The target is a cytochrome c domain-containing protein from Myxococcia: MLLLPTMSNLAKADPEPKRPPPEAYALHCSGCHRLDGRGIPGIAPDLREIGVLLDVDGGRDYLGRVPGVAQAPVGDADLAALLNWVLTEIAHAPPDPAYTAREIAKLRAHPLRDPLAARRALLDPKP

The starting design is an 82-residue minibinder: MKKSDKKVLKYIKDNFGVDPEISYEKEDGYTVSKFSFTTKSGYKYIAFVIYFNNGNVGFSMRDEDDDKAYNFFFFFDFFFDQ

The two are predicted to dock like this:
């Protein structure tokens, strides 16, 4: 007699950002990159200058795999919105296409072990 | 108010549109200016300007209601150290 009702009225979890990107940046990123994105020499790169990475092969993937991005304690949709915002508003280099939650999920699954060496290889590849 | 405190205060006002409550702490090895505020999105934050004895100035922010939402400042130092 007792049948468990199907909970079909539960909304599917949509991957939408919960936290506005300016707040997420101040919260998660600015400790190392500073509020203006200038970074800390030898510790955190200057985010105002990272737009050139979108113009090199592998640079788009690098930006989703750097540990500060990949391991941030936020969901994939929030992280994609945050990264798009940083590139657009701090680096003045909107990604085209924008990062999606799905692309971010793929990239962040494989964080870089040595992000400085990877960045150097992208920007100054050896013949 | 110290120079970095003024910059953080202006940032909070300009980017979040709110006036924070400001308090100060002195610890062994550093001093801290604390900025407590609620943004228009309803999130509550505490921002810290940390003045280290070596002259360095740090910035950190926490979500008051979610201790998982903290910056990874200390974690980044290990990945970028040369």
């Amino acid at each position: 007699m007792l049948l468990l009702p199907t909970m079909s009225n539960l909304a599917k979890a949509d991957p939408e950002p919960k936290r506005p990107p300016p707040e997420a940046y101040a919260l998660h990123c600015s400790g190392c990159h500073r509020l203006d994105g200038r970074g800390i020499p030898g510790i955190a790169p200057d985010l105002r200058e990272i737009g050139v990475l979108l113009d090199v092969d592998g640079g788009r993937d690098y930006l989703g795999r750097v540990p500060g991005v990949a391991q941030a304690p936020v969901g994939d949709a929030d992280l994609a919105a945050l990264l798009n915002w940083v590139l657009t508003e701090i680096a003045h280099a909107p990604p085209d296409p924008a990062y999606t939650a799905r692309e971010i999920a793929k990239l962040r699954a494989h964080p870089l072990r040595d992000p400085l060496a990877a960045r150097r290889a992208l920007l100054d590849p050896k013949p | 108010m110290k120079k970095s405190d003024k910059k953080v205060l202006k940032y909070i006002k300009d980017n979040f549109g709110v006036d924070p409550e400001i308090s100060y702490e002195k610890e062994d090895g550093y001093t801290v200016s604390k900025f407590s505020f609620t943004t228009k999105s309803g999130y509550k934050y505490i921002a810290f300007v940390i003045y280290f004895n070596n002259g360095n100035v740090g910035f950190s922010m926490r979500d008051e209601d979610d201790d998982k939402a903290y910056n990874f400042f200390f974690f980044f130092d290990f990945f970028f150290d040369q």

The site centres on a short target helix and its flanking loops, where charged R19 and E23 lie beside nonpolar P22, A26, L27 and L35. The binder meets it with its first helix, a sheet and a phenylalanine-rich tail. All structures, and all verdicts on binding, are computed rather than measured. Each step mutates the parent sequence, the best binder so far.

The first step changes two loop residues, S to I at position 41 and N to P at position 71. S41 touches target P20 and hydrogen-bonds to target E23, while N71 rests against target H28. In prediction, the mutant looks like a long step backward. It has no reliable placement, perhaps because isoleucine forfeits the hydrogen bond or proline constrains the loop.

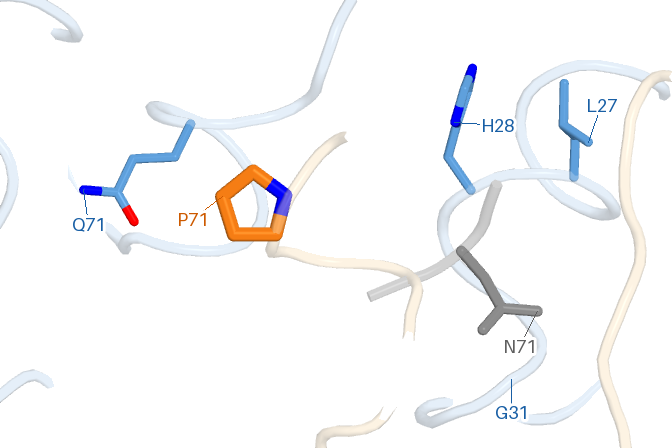
N to P at position 71, overlaid on the parent pose near target L27, H28 and G31, with the old side chain gray, the new orange and target residues blue. The close-ups each come from a single predicted structure, whose polar contacts are dashed; only those that persist from model to model count as bonds in the text.

Next come D to E at position 63, in strand 4, and F to P at position 74, in the tail. D63 forms a salt bridge with target R19 and touches target L27; F74 has no lasting contact. With both included, the binder is expected to outbind the parent sequence, and both are kept. In a shifted pose, E63 retains only the salt bridge. Its longer reach may suit the arginine, though P74 could contribute by shaping the tail.

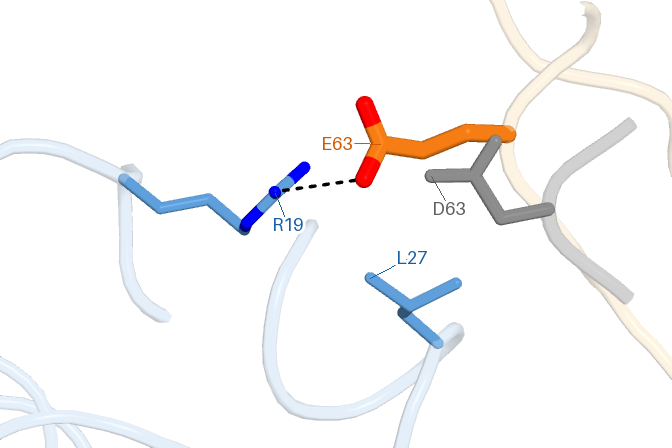
D to E at position 63, beside target R19 and L27.

The third step pairs T to Y at position 39, in strand 2, with F to I at position 59, in strand 4. T39 hydrogen-bonds to target E23, and F59 lies against target S30 and L35. Mutant versus parent sequence: a large predicted advantage to the parent. No convincing complex emerges. Tyrosine may crowd the glutamate, and isoleucine may cover less surface than the ring.

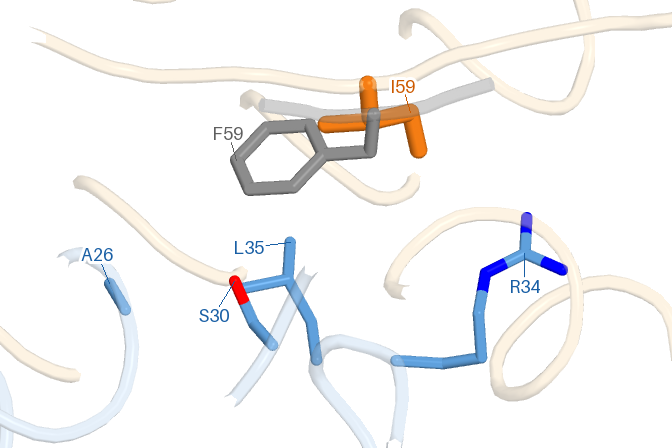
F to I at position 59, overlaid on the parent pose near target S30, R34 and L35.

The fourth step makes Y to L at position 11 and N to M at position 15, both in helix 1, and N to D at loop position 53. Only Y11 has a steady partner, target L35. The set is predicted to benefit binding and is carried forward. L11 meets target L35 and D36, M15 also reaches that leucine, and D53 stays free. As the pose shifts, binder V57 and F59 engage target R34, while binder M61 leaves target L27. Extra nonpolar cover for target L35 is a plausible cause.

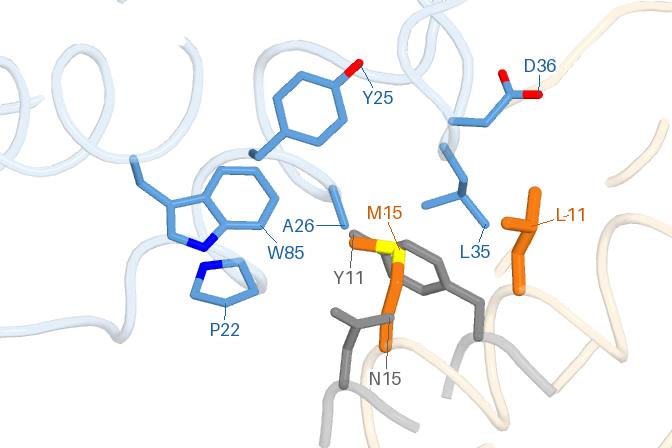
Y to L at position 11 and N to M at position 15, near target P22, L35 and D36.

Then come M to F at position 15, F to V at position 16 and T to K at position 39. M15 touches target L35, F16 covers target P22 and E23, and T39 bonds to that glutamate. By the model's reckoning, the variant is a far weaker binder than the parent sequence. Its placement is uncertain; redistributed bulk on the helix or loss of the threonine hydroxyl could be responsible.

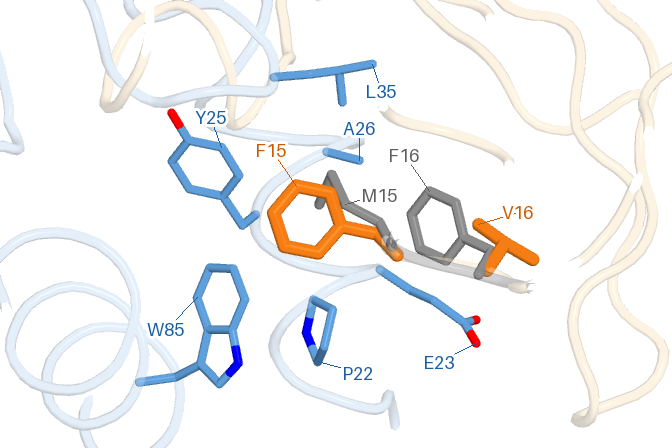
M to F at position 15 and F to V at position 16, overlaid on the parent pose near target P22, E23 and L35.

The sixth step makes M to Q at position 15 and E to D at position 63, whose parent residues contact target L35 and R19 respectively. This variant's computed binding is much weaker than the parent's, with no dependable pose. Glutamine sacrifices nonpolar contact and aspartate shortens the reach, but the starting design docks with polar N15 and D63, so the explanation is incomplete.

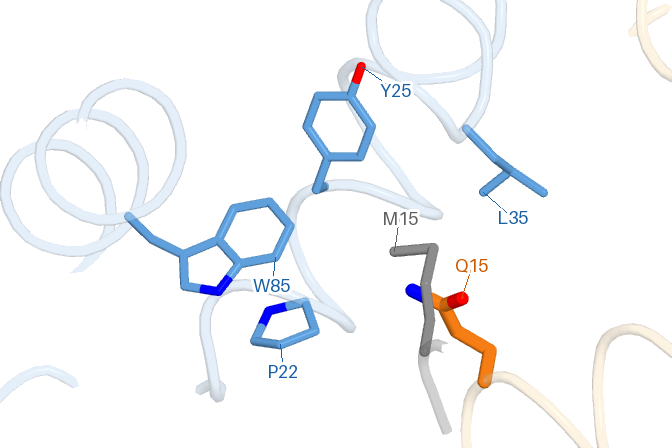
M to Q at position 15, near target P22, Y25 and L35.

The seventh step combines L to Y at position 11 with F to I at tail position 78. L11 touches target L35 and D36; F78 grazes target C32. As modelled, the mutant looks like a wash, and the parent stays. Y11 keeps target L35, and I78 has no steady partner. Binder M15 moves from target L35 to P22, binder M61 regains target L27, and binder F59 loses target R34, exchanges that may cancel.

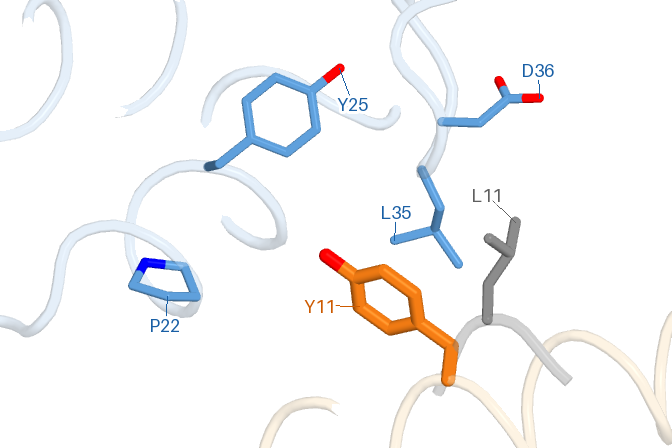
L to Y at position 11, near target L35 and D36.

In the sheet, Y to Q at position 45 accompanies R to L at position 62. Y45, in strand 3, hydrogen-bonds to target R19 and E23, whereas R62 only brushes target L27. With this pair, the binder is predicted to fall far short of the parent sequence. It finds no clear seat, plausibly because glutamine cannot reproduce the tyrosine's link between two charged residues.

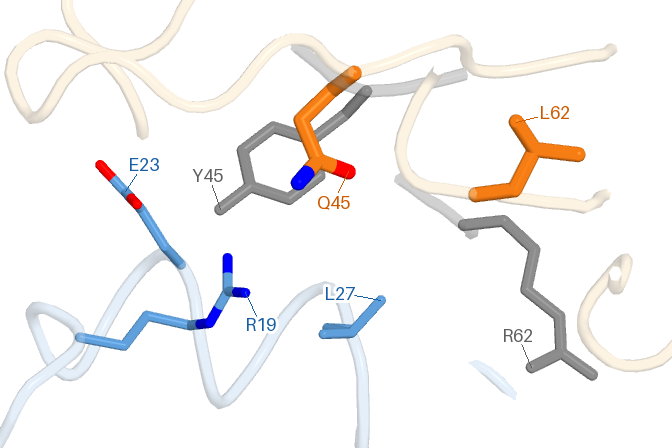
Y to Q at position 45 and R to L at position 62, with target R19, E23 and L27.

The ninth step makes K to N at position 7, G to N at position 58 and F to I at position 59. K7, in helix 1, pairs with target D36 but lies near like-charged target R38. G58 skims target R34, and F59 contacts target S30, R34 and L35. The computed comparison heavily favors the parent sequence. The variant's pose is unresolved, and a lost salt bridge, a crowded strand or the missing ring could each matter.

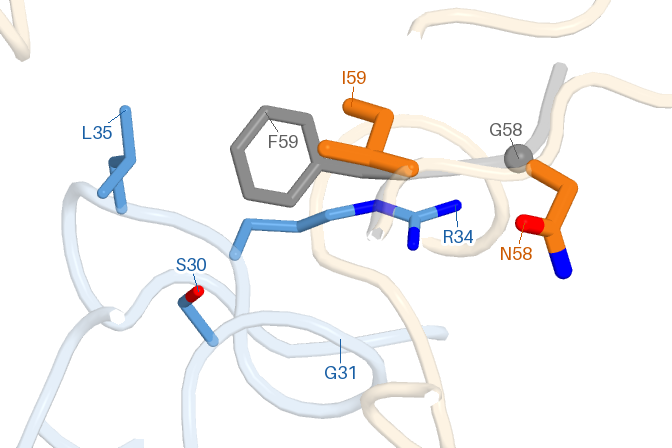
F to I at position 59 and G to N at position 58, overlaid on the parent pose near target S30, R34 and L35.

Next are Y to W at position 43, Y to E at position 45 and F to L at position 78. Y43, in strand 3, leans on target R19, Y45 bonds to target R19 and E23, and F78 grazes target C32. The trio is predicted to be highly detrimental to binding. No trustworthy pose results, and repulsion between the new glutamate and target E23 is one likely factor.

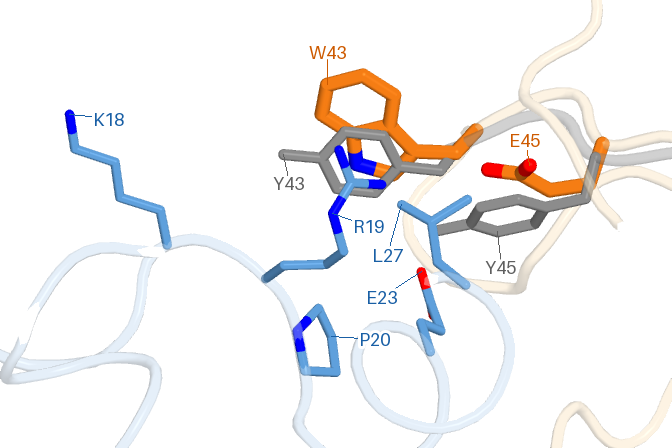
Y to W at position 43 and Y to E at position 45, overlaid on the parent pose near target R19, P20 and E23.

The eleventh step makes K to H at position 7 and Y to F at position 43, altering the partners of target D36 and R19. The model rates the variant a weaker binder than the parent sequence. F43 touches target P17, R19 and P20, but H7 scarcely reaches target D36 and R38, and binder V57 and F59 slip away from target R34. Losing the salt bridge may outweigh the added packing.

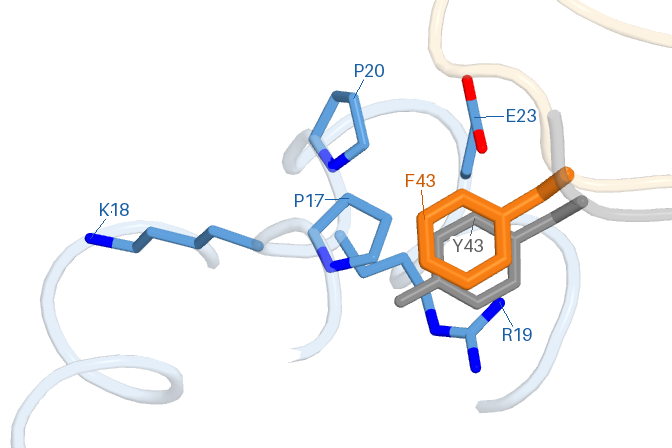
Y to F at position 43, beside target P17, R19 and P20.

The twelfth step joins F to Y at position 16 with S to D at position 41. F16 lies against target P22 and E23, and S41 hydrogen-bonds to the latter. Binding of this variant is computed to be far weaker than the parent's. The binder docks differently, with Y16 bonding to target D114 and D41 unengaged. An acid placed beside target E23 may drive it from its former seat.

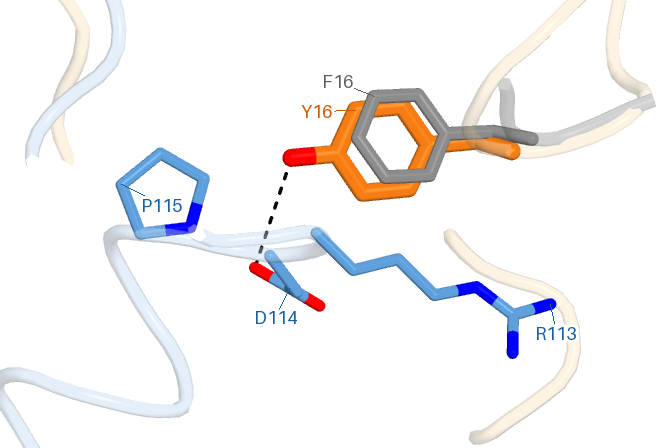
F to Y at position 16, with the parent overlaid on the new pose near target R113, D114 and P115.

The thirteenth step couples L to Y at position 11 with F to K at tail position 76. L11 contacts target L35 and D36, while F76 has no steady partner in this parent. In prediction, the mutant looks like a large improvement, and it becomes the parent sequence. Y11 touches target L35, binder M15 moves to target P22, and binder M61 and E63 settle against target L27 and R19. Binder V57 and F59 release target R34. The same tyrosine gives only a tie alongside I78, which points toward K76, yet the lysine makes no lasting contact. The contacts leave the gain unexplained.

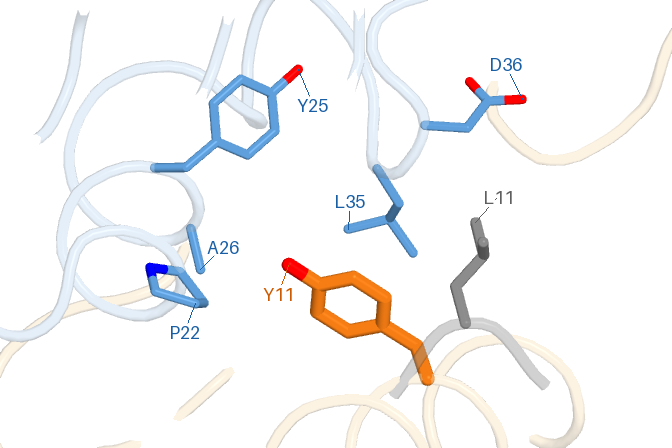
L to Y at position 11, near target A26, L35 and D36.

Then come M to L at position 15 and F to L at position 59. M15 rests on target P22, and F59 on target S30 and L35. With both leucines, the binder is expected to underperform the parent sequence badly. It cannot be placed reliably, suggesting that shape matters here as well as hydrophobicity.

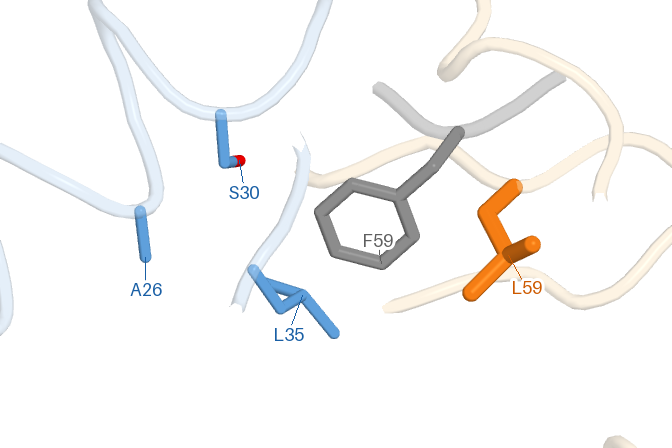
F to L at position 59, with target A26, S30 and L35.

In the tail, F to Y at position 72 accompanies F to H at position 80. F72 lies against target G31, and F80 brushes target R34. Variant versus parent sequence: predicted advantage to the variant, so both mutations are kept. Y72 holds the same contact, H80 gains a backbone hydrogen bond with target R34, and binder Q82 now bonds to target L35 and D36. A more polar tail may settle better along this loop.

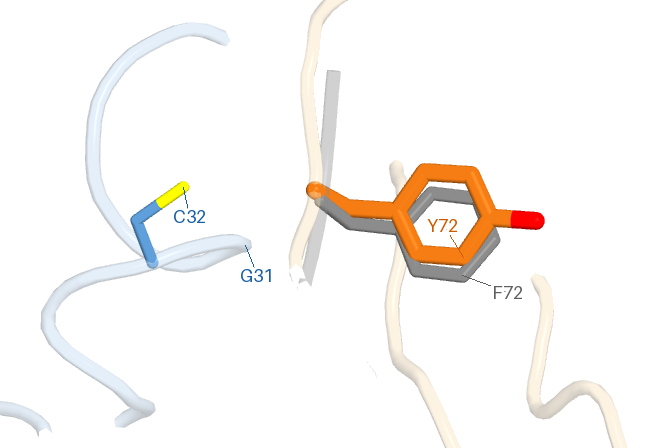
F to Y at position 72, beside target G31 and C32.

The sixteenth step makes F to V at position 59 and F to M at tail position 75. F59 covers target S30 and L35, and F75 meets target R34 and I40. The pair is predicted to be strongly detrimental relative to the parent sequence. No credible pose remains, possibly because neither replacement offers a ring's broad face.

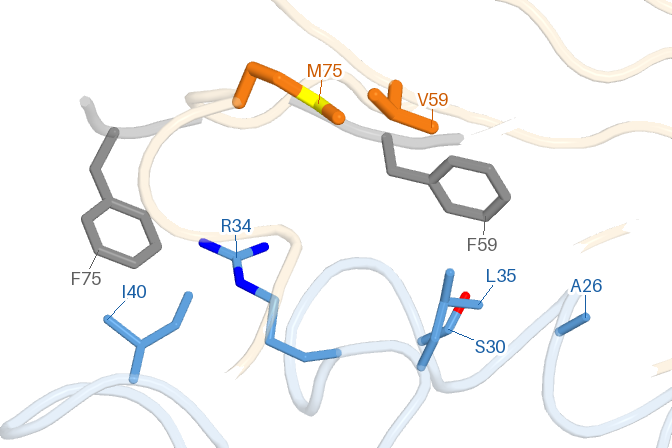
F to V at position 59 and F to M at position 75, with target S30, R34, L35 and I40.

The best design, predicted to bind far better than the start, comes from the fifteenth step: MKKSDKKVLKYIKDMFGVDPEISYEKEDGYTVSKFSFTTKSGYKYIAFVIYFDNGNVGFSMREEDDDKAYNYFPFKDFFHDQ

It differs from the start in carrying M15, D53, E63, Y72, P74, K76 and H80.

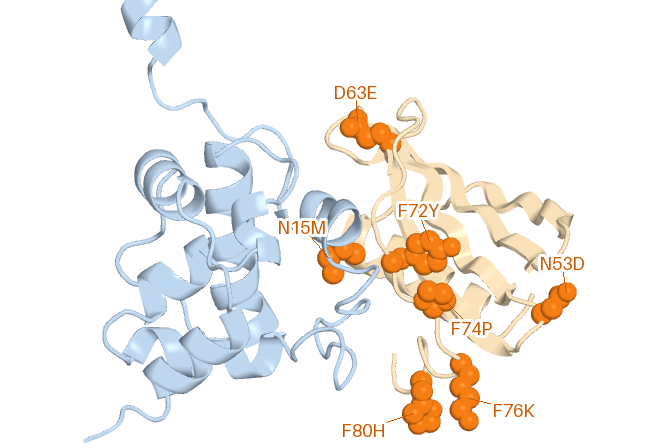
The whole final complex, with the target pale blue, the binder pale orange and side chains that differ from the start as orange spheres.

The predictions favor a binder that surrounds target E23 with hydroxyl groups from T39, S41 and Y45, and meets target R19 with Y43, Y45 and a glutamate at position 63. Beside this polar cluster, they favor aromatic or long nonpolar side chains, with binder Y11, M15, F16, F59 and M61 covering target P22, A26, L27 and L35. In the tail, binder rings at positions 70, 72, 73, 75, 78 and 79 supply packing, while binder H80, D81 and Q82 make polar links to the target loop from R34 to R38. Binder positions 74 and 76 do not need their phenylalanines.

The predictions argue against acids near target E23, against giving up the salt bridge from binder K7, and against aliphatic replacements for binder F59, where every variant tried fares much worse. Because the mutations always come in groups, each of these preferences remains an inference.